The target is TsaE from Chloroflexota, a protein involved in making the tRNA modification threonylcarbamoyladenosine. Its binding site here spans a strand, neighbouring loops and a helical stretch, and mixes hydrophobic side chains with charged ones.

Target sequence: MSEISLTYLSRSPAQTEQIGARLGALLQTGDVLCLIGDLGAGKTAFARGVAAGWGSTTPVTSPTFVLIHEHQRVTDTTRLQHLDAYRLERLEDAVMLGLEDIFAGANVVIIEWADRIAPLLPEDRLWIEFAHVPEDDQARQLILSAYGQRSTALLKALKEALHL

Starting minibinder, 77 residues: GPLPASVQADINSATKILFIKTYDEDISVDKLLEYAVDFVEENLEDWKEVKKVNLAFDGKVVKKYEYEEVLELVRAR

Co-folded model of the target and the binder:
């Protein structure tokens, strides 16, 4: 099923944001990015980069209790939905809070801690695992795995944009 | 004040709904409403885009309020 993967070594939070922004510029309606990794592994820096590269005009500040953060851009009516599933204790909370609707709508979706809601994830998604690098506090390893036709094309486009 | 450890606030900014939720069966609906009112009062400047407040037990919404109804309860205190 997977298909294609890319291992990327980020040497700083700024590089993590930069690869996020490169991916963000390539996103289309229906794309789902699933971010997995421990606290401090770079998921939020990456998500911030993706929103910027996608063209978000929405202010960055968000209190920790904002579960779903909706982003807008000036070029069209597509929305980018940034979900942080860290605090979800039960799958039925995700349903009650409206997550199924964000997959059905004209959205790009970024999900931090996506493994917490695995049964709700679409089959076509980009799965991104973040890991700390031993002996280097600034570095992070990202393993990007594409599932489905659209996410495979997306990852190939990212590899071309990064000259890999 | 801050919510007790057994009570959580979550906002879906796409729907503009604030959820005040718990799994603690010892908390009454009236008490959960009190926590919701406390939470809104503490965070008045942060809630300009919220339209509804929902109280939930065990993943099920049991009460729904317009945001303005909760603001009236804040003002009455």
């Amino acid at each position: 099923m997977s298909e294609i993967s890319l291992t990327y070594l980020s040497r700083s939070p700024a590089q993590t944001e930069q690869i996020g922004a490169r991916l963000g510029a390539l996103l289309q309606t229906g794309d789902v990015l699933c971010l997995i990794g421990d606290l401090g592994a770079g998921k939020t820096a990456f998500a911030r980069g993706v929103a910027a590269g996608w063209g978000s005009t929405t202010p960055v500040t968000s209190p920790t209790f904002v579960l779903i953060h909706e982003h807008q851009r000036v070029t069209d009516t597509t929305r980018l939905q940034h979900l942080d599933a860290y605090r979800l204790e039960r799958l039925e909370d995700a349903v009650m809070l409206g997550l199924e609707d964000i997959f059905a709508g004209a959205n790009v979706v970024i999900i931090e801690w996506a493994d917490r809601i695995a049964p709700l994830l679409p089959e076509d998604r980009l799965w991104i695992e973040f890991a700390h690098v031993p002996e280097d506090d600034q570095a992070r390893q990202l393993i990007l795995s594409a599932y489905g036709q659209r996410s495979t094309a997306l990852l190939k486009a990212l590899k071309e944009a990064l000259h890999l | 004040g801050p919510l007790p450890a057994s009570v959580q606030a979550d906002i879906n900014s796409a729907t503009k709904i604030l959820f005040i939720k718990t799994y603690d069966e010892d908390i009454s609906v009236d008490k959960l409403l009190e926590y919701a009112v406390d939470f809104v009062e503490e965070n008045l400047e942060d809630w300009k885009e919220v339209k509804k407040v929902n109280l939930a037990f065990d993943g099920k919404v049991v009460k729904k309020y317009e945001y303005e109804e909760v603001l009236e309860l804040v003002r009455a205190r």

The binder's first strand forms backbone hydrogen bonds with target Phe65, Leu67 and Ile68. Its first helix covers Phe65, while its other strands face target Asp93, Met96 and Leu97. All structures and changes in binding described here are computational predictions, not experimental observations.

What does I11L do in the first strand? Binder Ile11 takes part in the backbone pairing and rests against target Phe65. The modelled interaction gets much stronger, and this candidate becomes the best design so far. Leu11 keeps those contacts and adds target Val66, while binder Asp10 now meets target Leu67. Moving the side chain's branch point away from the backbone probably lets it fit this loop better.

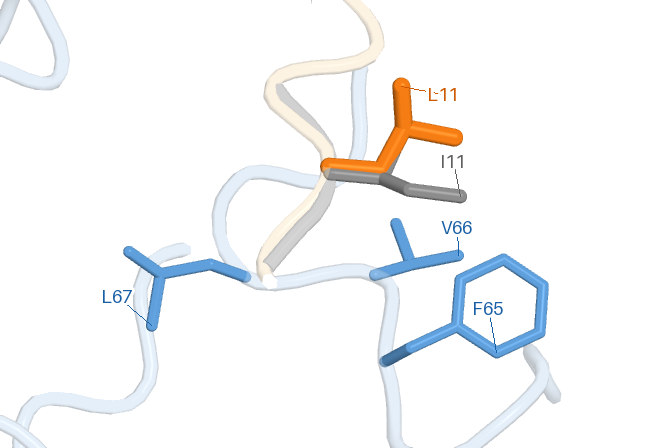
I11L beside target Phe65, Val66 and Leu67, with the old side chain in gray, the new one in orange and target residues in blue. The close-ups each come from a single predicted structure, whose polar contacts are dashed; the text goes by what most predictions agree on, which may be fewer bonds.

How does A56Q fare in the third strand? Binder Ala56 lies against target Met96. This candidate is predicted to bind far worse, and it cannot be placed on the target with confidence. A longer, polar glutamine may be too much for a hydrophobic spot that accommodates a methyl group.

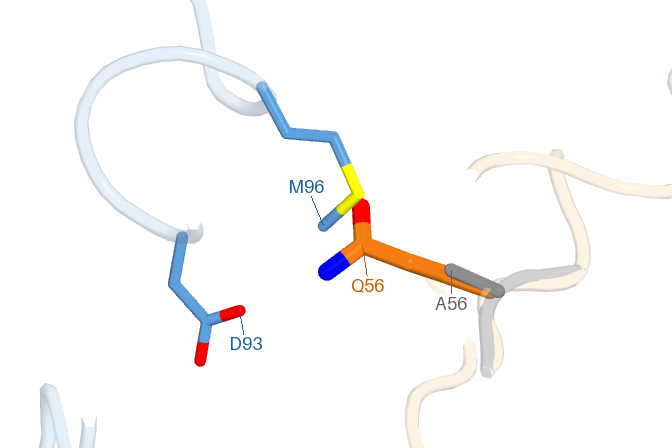
A56Q laid onto the earlier design's pose, near target Asp93 and Met96.

What happens with F39L in the first helix? Binder Phe39 sits against target Phe65. The candidate underperforms badly in silico. Leu39 still touches Phe65, and binder Ala9 joins it, but binder Leu11 loses its packing there. The larger aromatic ring may hold Phe65 where the binder's strand can also reach it.

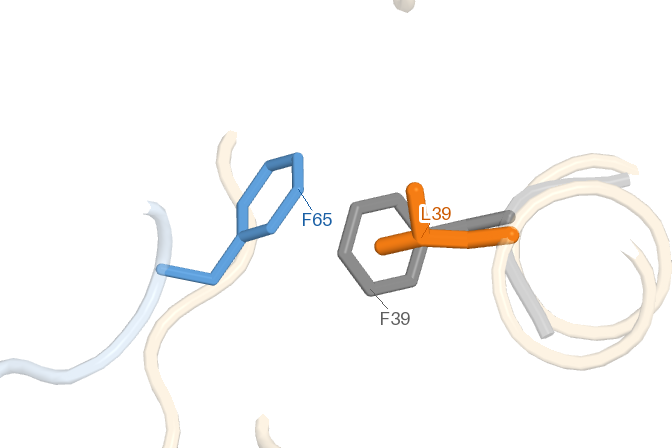
F39L next to target Phe65.

What is the effect of F19K in the second strand? Binder Phe19 covers target Met96 and Leu97. The modelled interaction gets much weaker, and no reliable bound arrangement emerges. Lysine probably removes useful nonpolar surface and brings a charge that is costly to bury.

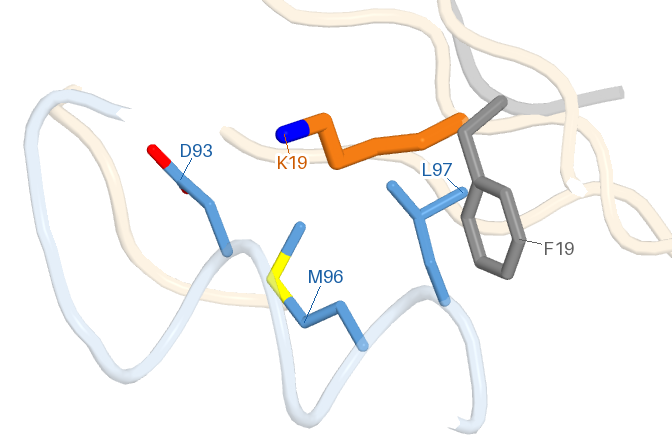
F19K with target Asp93, Met96 and Leu97.

How does the first strand respond to A9S/L11H? Binder Ala9 only grazes target Phe65 and Arg87, whereas Leu11 pairs with the target backbone and contacts Phe65 and Val66. The pair is far inferior by the score, and the binder's placement becomes uncertain. A polar histidine among hydrophobic neighbours is a plausible cause, but neither substitution is tested alone.

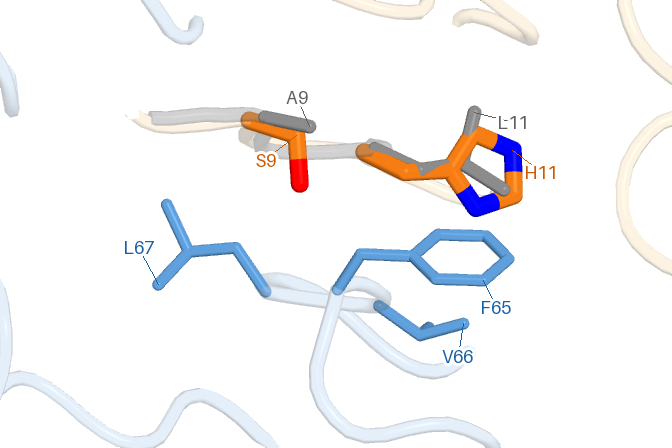
A9S/L11H overlaid on the earlier design's pose, with target Phe65, Val66 and Leu67.

What about G59Y, in a binder loop? Gly59 makes only faint contact with target Glu92, Asp93 and Met96. This substitution is expected to hurt greatly. With no dependable model of the complex, the cause is unclear: tyrosine may crowd the target helix, or the loop may need glycine's backbone freedom.

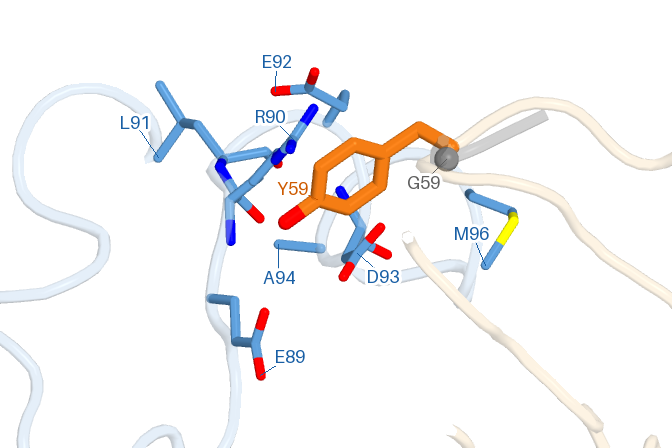
G59Y laid onto the earlier design's pose, near target residues including Glu92, Asp93 and Met96.

What comes of A14S/W47L? Binder Ala14, in a loop, touches target Glu70, and Trp47, in the first helix, lies against target Pro63 and Val66 in the best design so far. The candidate outperforms that design by a wide margin in silico, so both substitutions are carried forward with I11L. Ser14 adds a hydrogen bond to Glu70, while binder Leu47 and Asn43 settle against target Phe65. A hydroxyl suits a carboxylate and leucine suits a phenyl ring, so either substitution, or both, could be responsible.

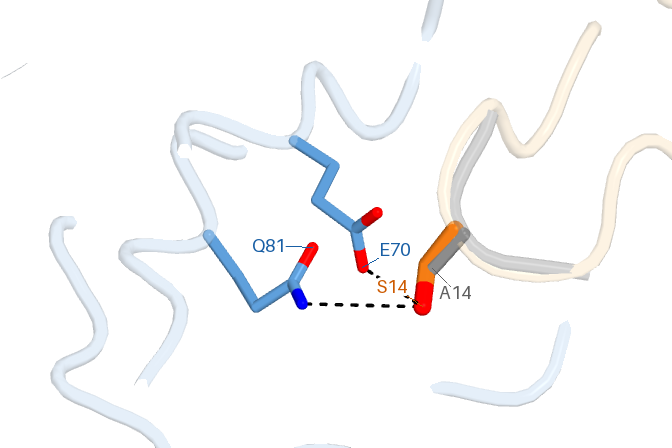
The A14S substitution with target Glu70 and Gln81.

How does F39P/N43I affect the first helix's contacts? Binder Phe39 and Asn43 both lean on target Phe65. Predicted binding is much worse. Pro39 still meets Phe65, but Ile43 merely brushes target Pro63. Binder Ala9 and Glu42 gain packing against Phe65, while Leu11 and Leu47 lose theirs. Proline removes the aromatic ring and may distort the helix, though its effect cannot be separated from that of Ile43.

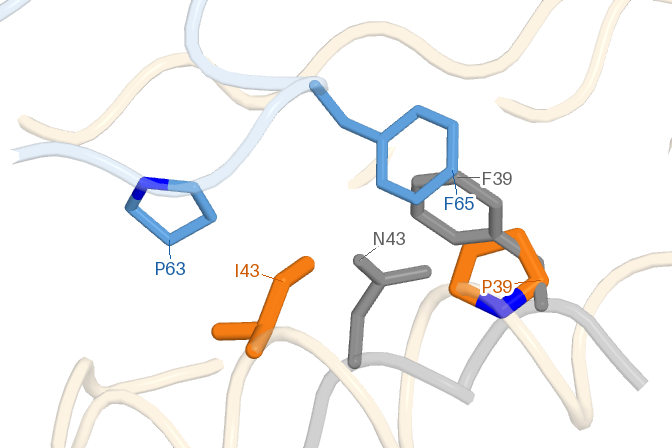
F39P/N43I near target Pro63 and Phe65, with the old binder laid onto the new pose.

Where does L11Y/Y23R rank? Binder Leu11 nestles against target Phe65 and Val66, and the binder's loop residue Tyr23 lies along target Arg90 and hydrogen-bonds to Asp93. The modelled interaction is about the same, so neither substitution is kept. Tyr11 preserves leucine's contacts. Arg23 forms a salt bridge with Asp93 but sits close to the positive Arg90, so attraction and repulsion may cancel. Binder Ser14 also loses its packing against target Glu70.

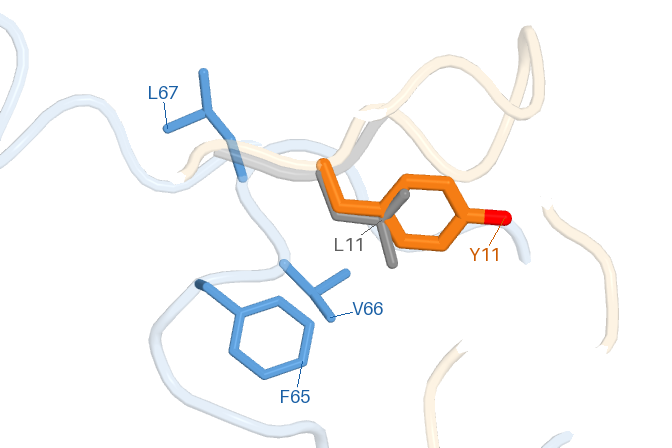
The L11Y substitution with target Phe65, Val66 and Leu67.

What does D10V change in the first strand? Binder Asp10 forms a salt bridge with target Arg87 and touches Leu97. This candidate is predicted to bind worse. Val10 contacts target Leu67 and Leu97, binder Tyr23 reaches target Glu89, and binder Asn43 leaves target Phe65. The modest added packing apparently does not repay the lost salt bridge.

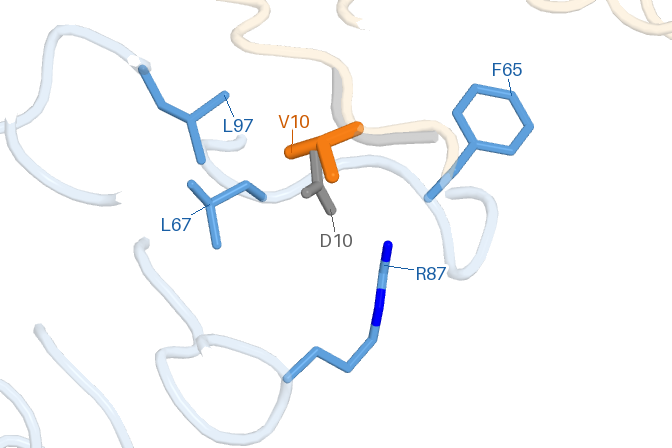
D10V among target Phe65, Leu67, Arg87 and Leu97.

How does F19Y compare with the best design so far? The ring of binder Phe19 rests on target Met96 and Leu97. The two designs are about level in silico, and Phe19 stays. Tyr19 retains the packing and adds a hydrogen bond to the backbone of Met96. That bond may only offset the cost of taking the hydroxyl out of water.

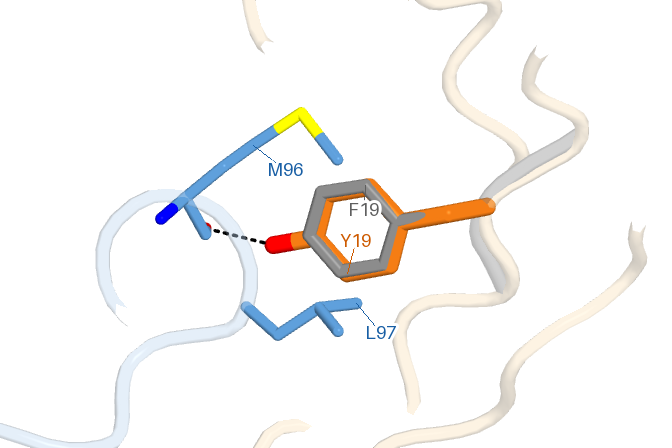
F19Y beside target Met96 and Leu97.

What follows from K21N in the second strand? Binder Lys21 makes a salt bridge with target Asp93. The modelled interaction gets weaker. Asn21 hydrogen-bonds to Asp93 and touches target Met96, but a neutral amide is probably a poorer partner than a positive charge for this acidic stretch.

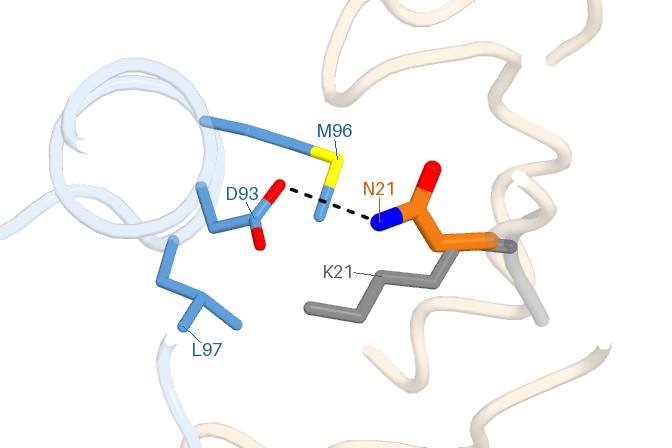
K21N with target Asp93, Met96 and Leu97.

What if two aromatic residues become aliphatic, as in F19L/F39V? Binder Phe19 contacts target Met96 and Leu97, and binder Phe39 contacts target Phe65. By the score, this candidate is far inferior. Leu19 reaches only Met96, and Val39 has no lasting contact with the target. Both side chains seem too small, although F39L alone is already very costly, so the share due to Leu19 is unknown.

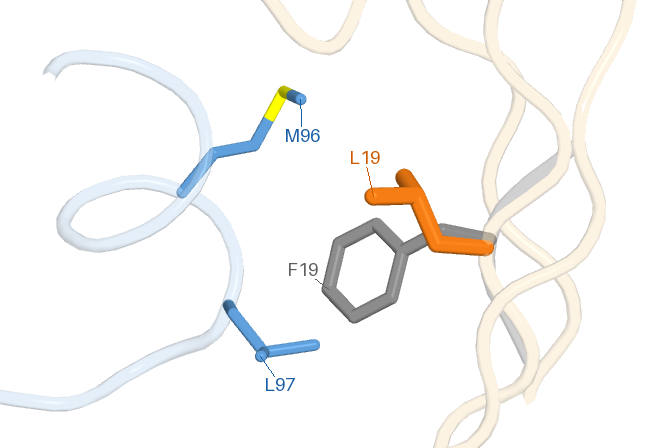
The F19L substitution next to target Met96 and Leu97.

How does L47K play out in the first helix? Binder Leu47 sits against target Phe65. The substitution is expected to hurt severely. Lys47 makes no consistent target contact, and the binder adopts a different pose. A charged side chain probably fails to maintain the hydrophobic cluster around Phe65.

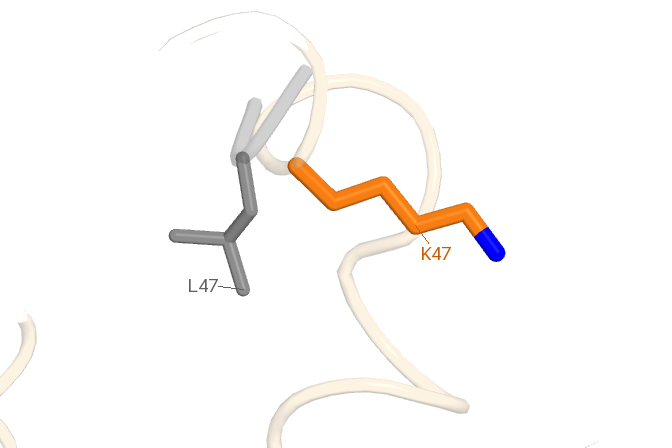
L47K with the old binder laid onto the new pose and no target residue near enough to draw.

What does D10Y do in the first strand? Binder Asp10 pairs its charge with target Arg87 and lies against Leu97. The candidate is predicted to bind better and becomes the best design so far. Tyr10 fits among target Leu67, Leu88, Asp93 and Leu97, hydrogen-bonding to Asp93 and to the backbones of Arg87 and Glu89. Binder Gln8 gains a hydrogen bond to the Arg87 backbone, and binder Lys21 adds a salt bridge with target Glu89 and packing against Met96. Unlike valine, tyrosine appears to offer enough reach and polar bonding to outweigh the lost salt bridge.

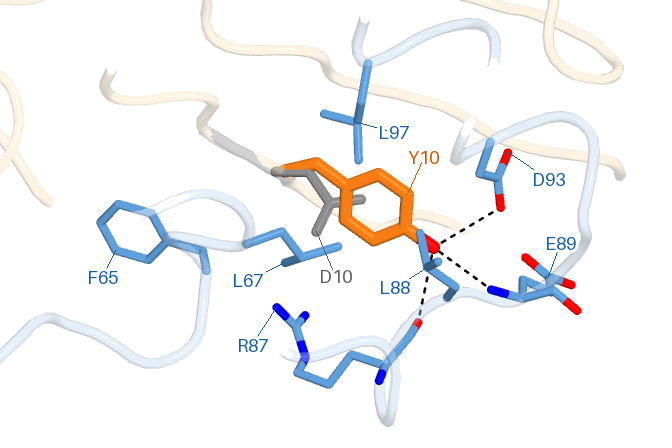
D10Y among target residues including Leu67, Arg87, Leu88, Glu89, Asp93 and Leu97.

What does L11Y do on its own? Binder Leu11 joins the backbone pairing and touches target Phe65 and Val66. Predicted binding is essentially unchanged, so leucine remains. Tyr11 makes the same contacts, suggesting that the position has room for a ring but gains nothing from it.

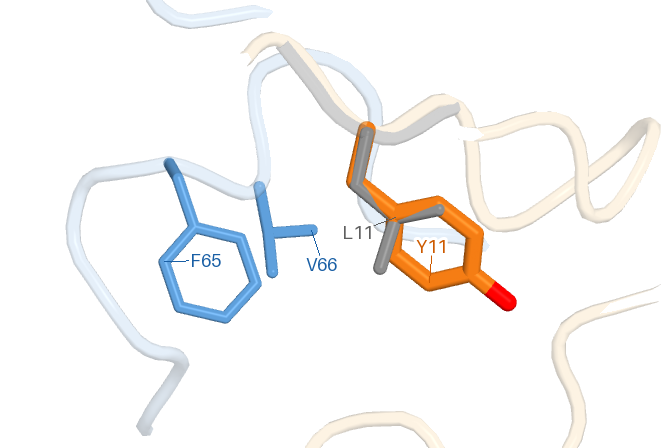
L11Y beside target Phe65 and Val66.

The best design overall carries D10Y/I11L/A14S/W47L and is predicted to bind far better than the starting design, with a confidently modelled interface.

Its sequence: GPLPASVQAYLNSSTKILFIKTYDEDISVDKLLEYAVDFVEENLEDLKEVKKVNLAFDGKVVKKYEYEEVLELVRAR

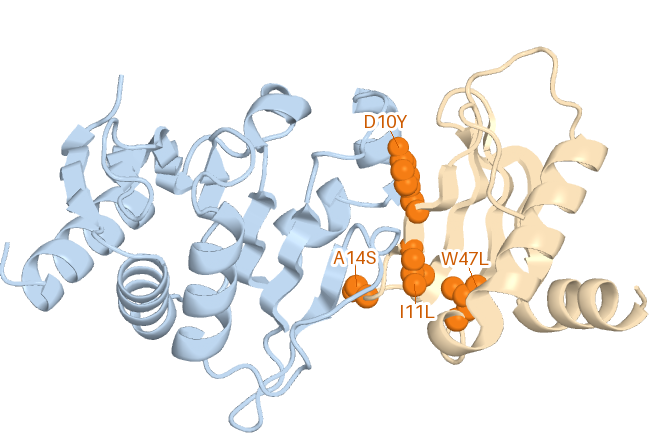
The whole final complex, with the target in pale blue, the binder in pale orange and the side chains of D10Y/I11L/A14S/W47L as orange spheres.

The predictions favor a binder that pairs its backbone, through positions 11 and 13, with the target segment from Phe65 to Ile68, and covers two hydrophobic patches. Around target Phe65, they favor leucine or tyrosine at binder position 11, phenylalanine at 39 and leucine at 47. Over target Met96 and Leu97, they favor phenylalanine or tyrosine at binder position 19, with alanine at 56 and glycine at 59 keeping the neighbouring surface low.

For polar contacts, they favor tyrosine at binder position 10, where it both packs and hydrogen-bonds, and a positive lysine at 21 facing target Glu89 and Asp93. Serine at binder position 14 suits target Glu70, though its predicted benefit is seen only together with Leu47. The changes to avoid in the binder are lysine at 19 or 47, added bulk at 56 or 59, a smaller side chain at 39, valine at 10, loss of the charge at 21, and the polar pairing of Ser9 with His11.